A minibinder for an archaeal acetyltransferase

The target was a GNAT family acetyltransferase from unclassified Candidatus Bathyarchaeota, possibly a single domain of it: MAIPPLRNGSMQIVKETSGCQTLYRLIDGEVDQPLGRAVISENDGQVRFHTLYVEPGWRGRGYRKALMKAVLREGGDKIISLCTGFGNVPFFERYGFEITEATDTLVFMKRGSLKP

The starting binder had 73 residues: MSEVLKKFKEFIAKAPKKERDELFEEMLKLFEKGKPTLKEVEKILLKYAKPIEEKMKDPFWPANAYMVLRENL

Here is the predicted structure of the unmutated complex.
């Protein structure tokens, strides 16, 4: 009886563009299961980051980093903006985002060389 | 209904039905009193943020909802 090779950890990021939005899906190639996603939109050469999510059981494995790198590979020369909760700030700061505004519960961040 | 509320209704369409309908009713009542402040809309959104973001698997959902309102007010 031959045991097929184990392909554990064979993660793929599948990109899908619809209108001005691009969806990056993190998929476990072994079980064809979606484990996370990033969603951006682009208008007038500027990018908005709409979500970044990894399933709880799959966190701590560099998958948010992989999704971020996929986004930056294609949009990293553009201005990228987002609004998120305070808990996400340290992650985005590692990738060059800076706080531009905050409310009581939300933080606005931008990446890129834009002078007001 | 205002264009802001139409856009907000479209944004929340896929949220869980109970939280979606309660959120929209509160927002509609707020808008009927006049143009709301951003702090007022944020306060209403905060009530629904955790259950919606958990069910939709979208930690940005409350921020995106806020932005729909902020950009169109």
């Amino acid at each position: 009886m031959a045991i097929p090779p184990l392909r554990n950890g064979s993660m793929q990021i599948v990109k899908e563009t619809s209108g001005c939005q691009t969806l990056y899906r993190l998929i476990d190639g072994e079980v064809d299961q979606p484990l996370g996603r990033a969603v951006i939109s682009e208008n007038d050469g500027q990018v908005r980051f709409h979500t970044l999510y990894v399933e709880p059981g799959w966190r701590g494995r560099g998958y948010r980093k992989a999704l971020m790198k996929a986004v930056l590979r294609e949009g990293g020369d553009k201005i990228i903006s987002l609004c998120t909760g305070f808990g996400n700030v340290p992650f985005f700061e590692r990738y060059g985002f800076e706080i531009t505004e905050a409310t009581d519960t939300l933080v606005f961040m931008k990446r890129g060389s834009l002078k007001p | 209904m205002s264009e802001v509320l139409k856009k907000f209704k479209e944004f929340i369409a896929k949220a869980p039905k109970k939280e979606r309908d309660e959120l929209f009713e509160e927002m509609l009542k707020l808008f009927e009193k006049g143009k709301p402040t951003l702090k007022e809309v944020e306060k209403i959104l905060l009530k629904y943020a955790k259950p919606i973001e958990e069910k939709m698997k979208d930690p940005f959902w409350p921020a995106n909802a806020y932005m729909v309102l902020r950009e169109n007010l």

The site lay across the target's strands, including His50, Cys83 and Phe108, and took in the loop from Thr103 to Leu106. The binder met it with its third and fourth helices and the loop between them. Every structure and binding effect here was predicted from computer models, and none was measured. Each candidate was compared with its parent, the best design up to then.

We begin with methionine 67 to leucine, where the binder's fourth helix rested on the target's Cys83 and Phe108. Predicted binding went up. Leucine kept both contacts, so they did not explain the gain, though a less flexible side chain may cost less to hold still. This became the parent.

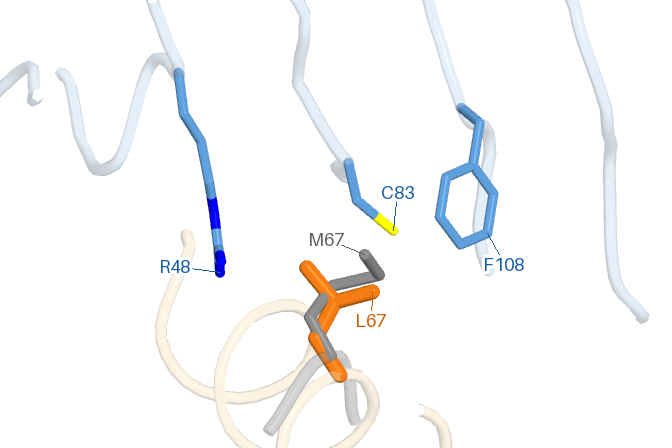
Methionine 67 to leucine near Arg48, Cys83 and Phe108, with the old side chain gray, the new one orange and target residues blue. Dashes in these pictures mark polar contacts in a single prediction; the text follows the consensus of the predictions, so the two can differ.

The next candidate combined glutamate 42 to aspartate, aspartate 58 to glutamate and tyrosine 66 to leucine. Glu42 had hydrogen-bonded to the target's Thr103 and Thr105, Asp58 to Thr51, and Tyr66 had lain against Thr103, Leu106 and Phe108. Scoring suggested far poorer binding. No reliable complex emerged, and the blame could not be divided.

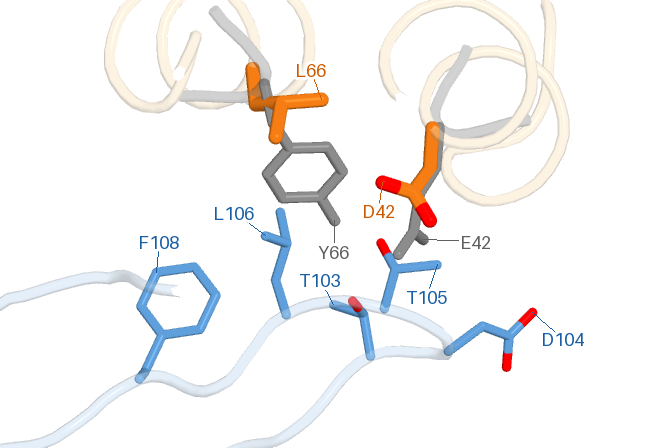
Glutamate 42 to aspartate and tyrosine 66 to leucine, overlaid on the parent's pose near target residues 103 to 106 and Phe108.

Phenylalanine 60 to leucine replaced a ring nestled among the target's His50, Thr51, Cys83, Thr84 and Phe92. This variant was predicted to associate much less readily. The model could not place it with confidence, suggesting that this pocket needed more than a small hydrophobic group.

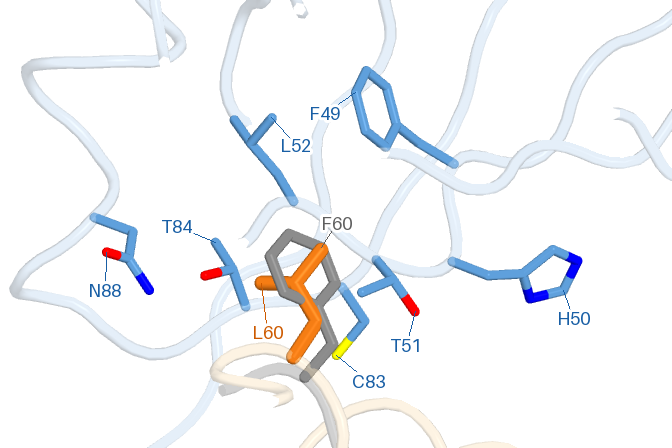
Phenylalanine 60 to leucine near target His50, Thr51, Cys83 and Thr84.

Tyrosine 66 to phenylalanine removed the hydroxyl from the ring lying on the target's Thr103, Leu106 and Phe108. Computed binding was sharply down. The ring kept all its partners, and the binder's Glu42 even lost its unfavorable closeness to the target's Asp104, so the contacts left this drop unexplained.

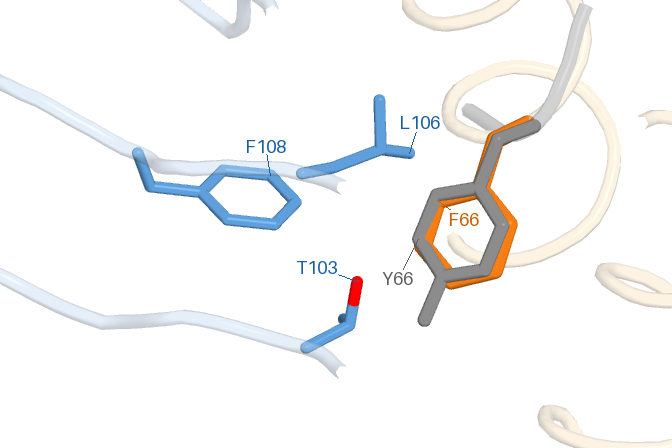
Tyrosine 66 to phenylalanine beside target Thr103, Leu106 and Phe108.

Glutamate 71 to serine altered the fourth-helix residue that formed a salt bridge with the target's Arg48. It was predicted to reduce affinity greatly. Serine made no lasting contact, and the binder's Phe60 lost touch with Cys83. Short and neutral, serine probably could not replace the charge pair.

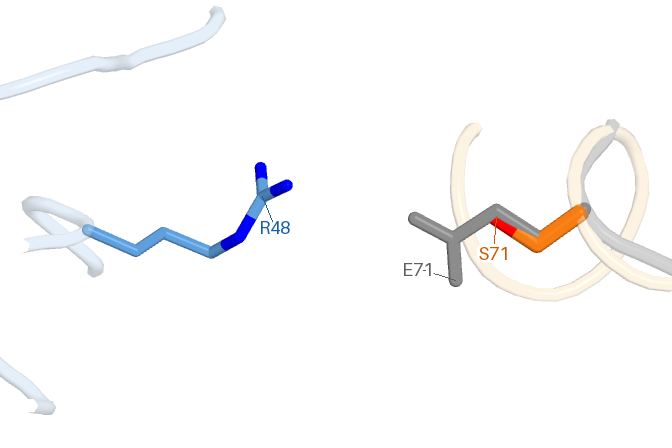
Glutamate 71 to serine opposite target Arg48.

Then came glutamate 42 to glutamine, leucine 67 to tyrosine and arginine 70 to asparagine. Glu42 had held the target's threonine loop, Leu67 had touched Cys83 and Phe108, and Arg70 had paired with Glu101 while leaning on Phe108. Predicted binding fell steeply, with no dependable pose. Two interface charges vanished together, but no single mutation could be held responsible.

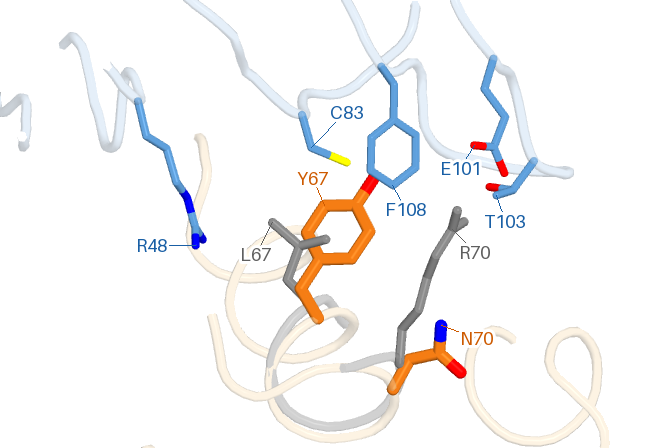
Leucine 67 to tyrosine and arginine 70 to asparagine, overlaid on the parent's pose near target Cys83, Glu101 and Phe108.

Arginine 70 to lysine kept a positive charge where the binder met the target's Glu101 and Phe108. The calculation pointed to much poorer binding. Lysine preserved the salt bridge but lost Phe108. Charge alone was apparently not enough, perhaps because arginine's flat guanidinium group can also lie against a ring.

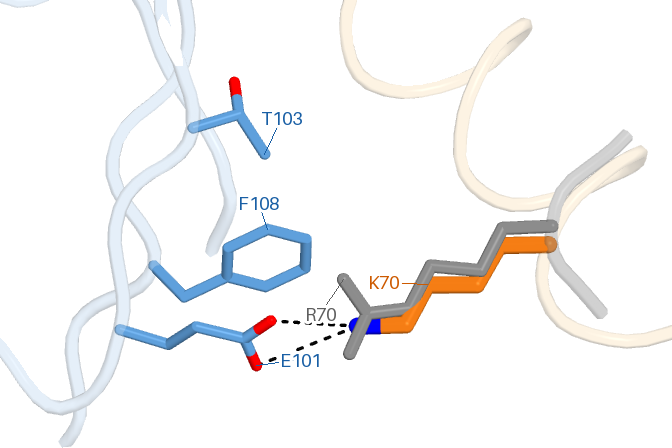
Arginine 70 to lysine near target Glu101, Thr103 and Phe108.

Another candidate carried lysine 17 to glutamate, leucine 67 to tryptophan and valine 68 to phenylalanine. Only Leu67 had been in steady contact with the target, at Cys83 and Phe108. The variant was predicted to associate more readily. Trp67 added Arg48, Ser81 and Leu82, while the binder's Phe60 traded Cys83 for Leu52, and Glu17 and Phe68 made no steady contact. The broad indole was a plausible cause, though not isolated here. All three mutations passed into the new parent.

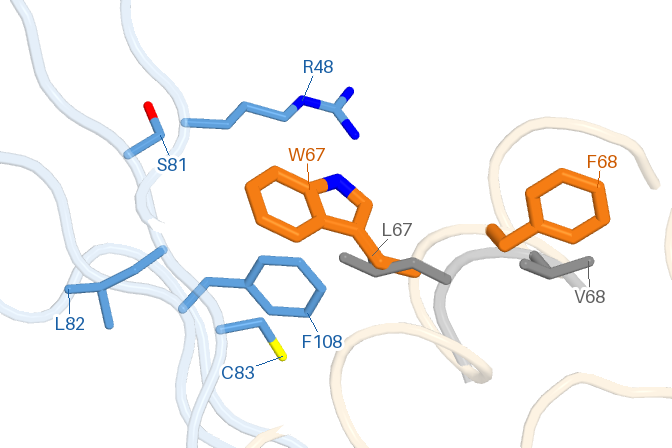
Leucine 67 to tryptophan and valine 68 to phenylalanine, with target Arg48, Ser81, Leu82, Cys83 and Phe108.

Tryptophan 67 to methionine restored the original residue on the target patch spanning Arg48, Ser81 to Cys83 and Phe108. Modelled binding was down. Methionine reached only Cys83 and Phe108, and the binder's Phe60 lost Leu52. Tryptophan thus outdid methionine, probably by covering more surface, although its advantage over leucine was never tested alone.

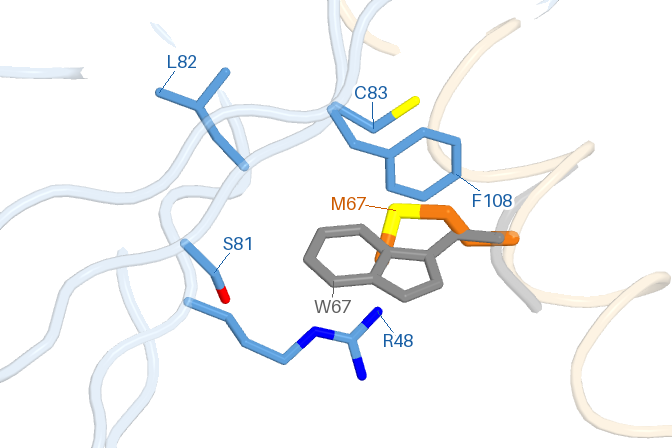
Tryptophan 67 to methionine against target Arg48, Ser81, Leu82, Cys83 and Phe108.

Glutamate 42 to methionine changed the third-helix residue that hydrogen-bonded to the target's Thr103 and to both side chain and backbone of Thr105. It was predicted to cut affinity severely. No trustworthy complex formed. Those bonds, which methionine is poorly equipped to make, seemed to outweigh any repulsion from the target's nearby Asp104.

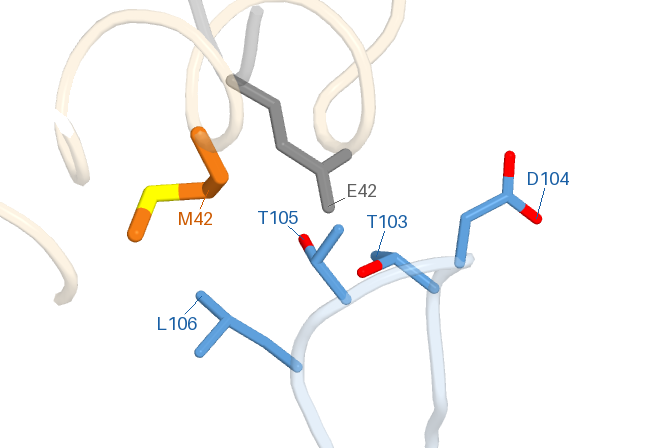
Glutamate 42 to methionine beside the target's loop from Thr103 to Leu106.

Proline 62 to lysine concerned a fourth-helix residue with no steady hold on the target. Predicted binding rose. Lysine reached out to hydrogen-bond with the target's Thr105, probably giving that loop another tether. This candidate became the parent.

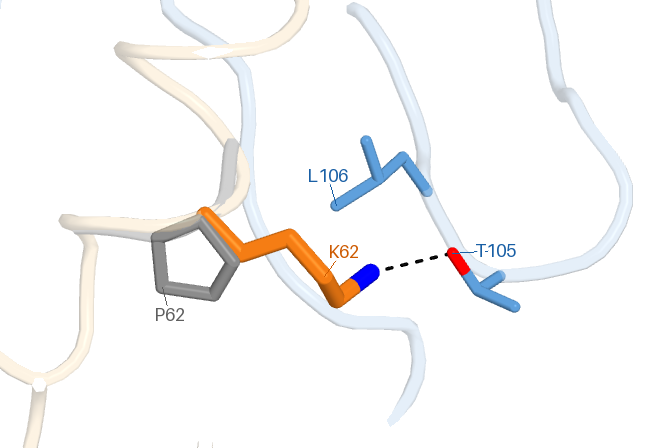
Proline 62 to lysine near target Thr105 and Leu106.

Leucine 46 to glutamate, lysine 57 to tyrosine and glutamate 71 to methionine came together. Leu46 had rested on the target's Thr105, and Glu71 had paired with Arg48. Lys57 had paired with Glu55, touched Tyr53 and bonded through its backbone to Arg37. Scoring indicated far weaker binding. The binder shifted, with Tyr57 now against the target's Arg59 and Arg64, Glu46 and Met71 out of contact, and Glu42 missing some of its hydrogen bonds. New contacts elsewhere apparently could not compensate.

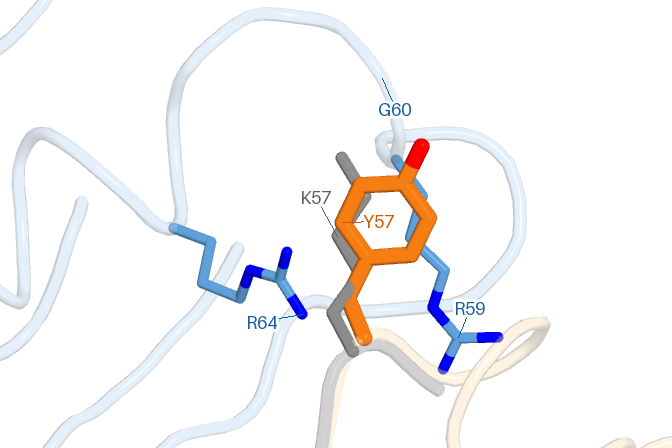
Lysine 57 to tyrosine near target Arg59, Gly60 and Arg64, with the parent overlaid on the candidate's pose.

The following candidate had phenylalanine 60 to tyrosine, lysine 62 to arginine and tyrosine 66 to tryptophan. These had occupied the target's His50 pocket, bonded to Thr105, and covered Thr103, Leu106 and Phe108, respectively. The variant was expected to associate less readily. Both rings kept their partners, and Arg62 added Leu106 and the Thr105 backbone, so the contacts did not account for the decline.

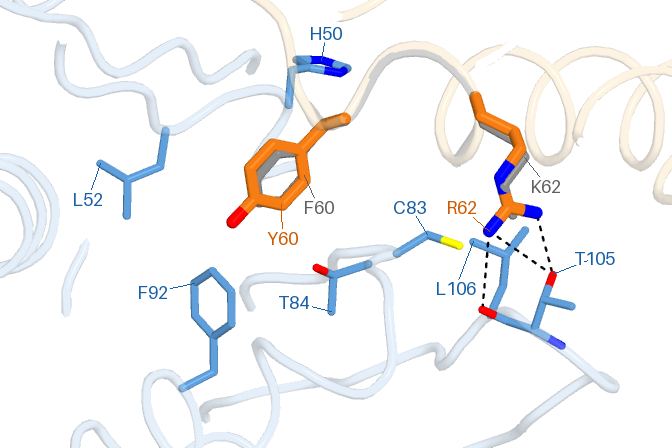
Phenylalanine 60 to tyrosine and lysine 62 to arginine near target His50, Phe92, Thr105 and Leu106.

Glutamate 42 to methionine returned, again removing the partner of the target's Thr103 and Thr105, now in the parent carrying Lys62. Computed binding was down, though less drastically than before. Met42 and the binder's Ala63 settled against Leu106, and Lys62 lost its bond to Thr105. Hydrophobic contact seemed a poor substitute for the hydrogen bonds.

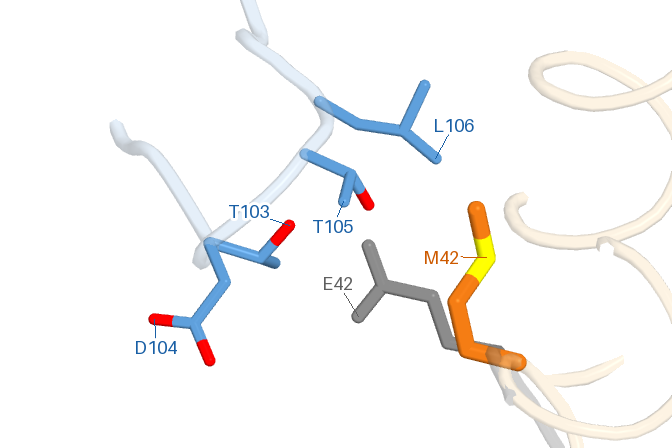
Glutamate 42 to methionine in the Lys62 background, beside target Thr103, Asp104, Thr105 and Leu106.

Next were glutamate 42 to glutamine, lysine 57 to glutamine and phenylalanine 60 to arginine, at residues that had engaged the target's threonine loop, Glu55 and His50 pocket. Together they were predicted to lower affinity greatly. The binder could not be reliably positioned. A charge in that largely nonpolar pocket was one suspect among three.

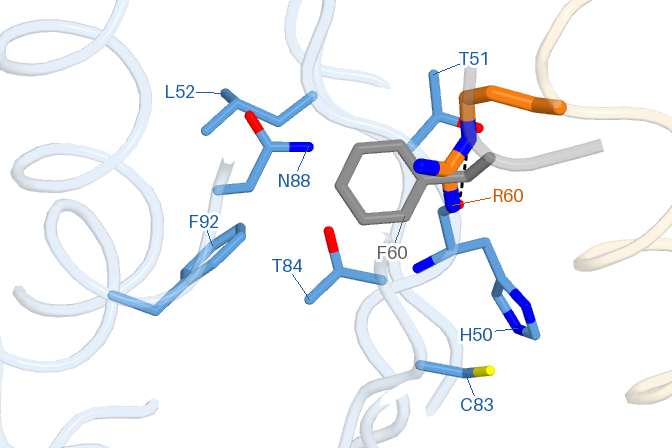
Phenylalanine 60 to arginine near target His50, Leu52, Thr84 and Phe92.

Arginine 70 to tryptophan put an aromatic ring where the binder had met the target's Glu101 and Phe108. Predicted binding dropped a long way, leaving no convincing pose. Tryptophan might suit a neighboring ring, but it had no charge to offer Glu101.

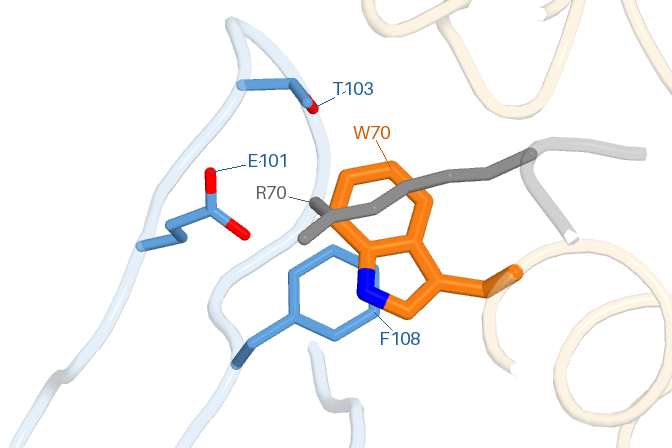
Arginine 70 to tryptophan near target Glu101, Thr103 and Phe108.

Alanine 63 to glutamine enlarged a small fourth-helix residue sitting on the target's Cys83. The model suggested much poorer binding. Glutamine touched Thr84 and Leu106 as well, but gained no hydrogen bond. It may have crowded the site or buried an unpaired polar group, so more contact need not mean a better fit.

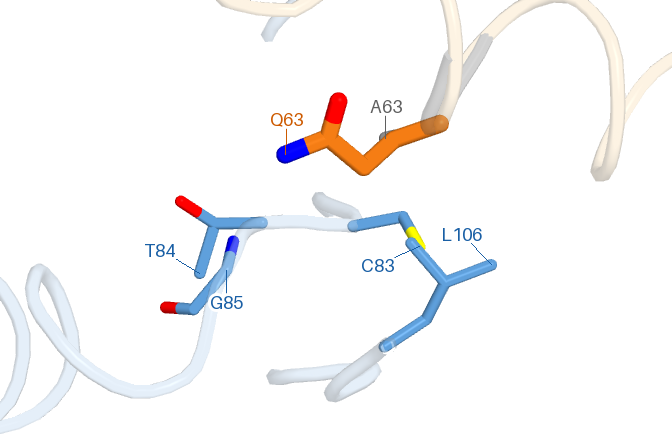
Alanine 63 to glutamine among target Cys83, Thr84, Gly85 and Leu106.

Arginine 70 to valine shortened the side chain that bridged the target's Glu101 and Phe108. This variant was predicted to associate far less readily, and no credible complex was found. Valine presumably lacked both the reach and the charge.

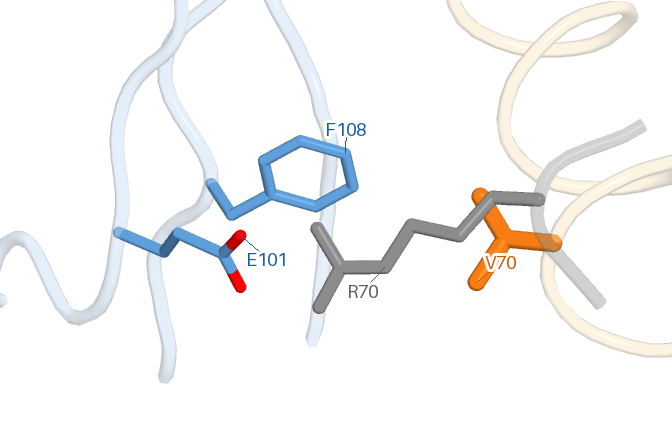
Arginine 70 to valine opposite target Glu101 and Phe108.

Phenylalanine 60 to glutamate brought an acid to the target pocket lined by His50, Thr51, Leu52, Thr84 and Phe92. Modelled binding was sharply down, and the pose was uncertain. Losing the ring and burying a charge probably both contributed.

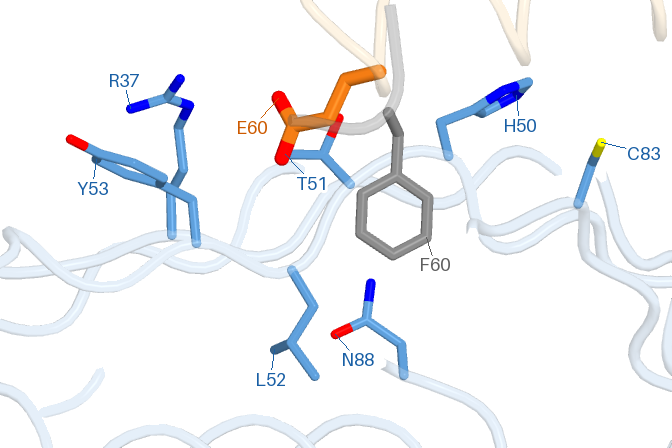
Phenylalanine 60 to glutamate near target His50, Thr51, Leu52 and Cys83.

The best design was therefore the parent that gained Lys62, carrying lysine 17 to glutamate, proline 62 to lysine, methionine 67 to tryptophan and valine 68 to phenylalanine. It had a confidently modelled interface and was predicted to bind far better than the start.

Its sequence was: MSEVLKKFKEFIAKAPEKERDELFEEMLKLFEKGKPTLKEVEKILLKYAKPIEEKMKDPFWKANAYWFLRENL

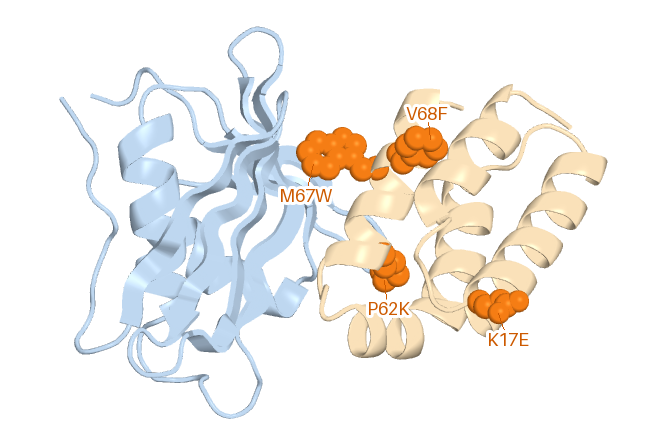
The whole final complex, with the target pale blue, the binder pale orange and the side chains that differ from the start as orange spheres.

So what did this target want? The predictions favored a hydrophobic center on the binder's fourth helix: phenylalanine at 60 in the target's His50 pocket, a small alanine at 63 over Cys83, tyrosine at 66 against Leu106 and Phe108, and a broad tryptophan at 67 across the strands. Around it they favored precise polar partners, with the binder's Glu42 and Lys62 holding the threonine loop, Arg70 meeting both Glu101 and Phe108, and Glu71 pairing with Arg48. The binder's Leu46, Lys57, Asp58, Pro59 and Asn64 also made contact, but were never tested alone.

The predictions argued against shrinking or charging position 60, putting a larger polar residue at 63, and removing the charges at 42, 70 or 71. They also urged caution with swaps that look conservative, since phenylalanine at 66 and lysine at 70 each carried a large computed cost.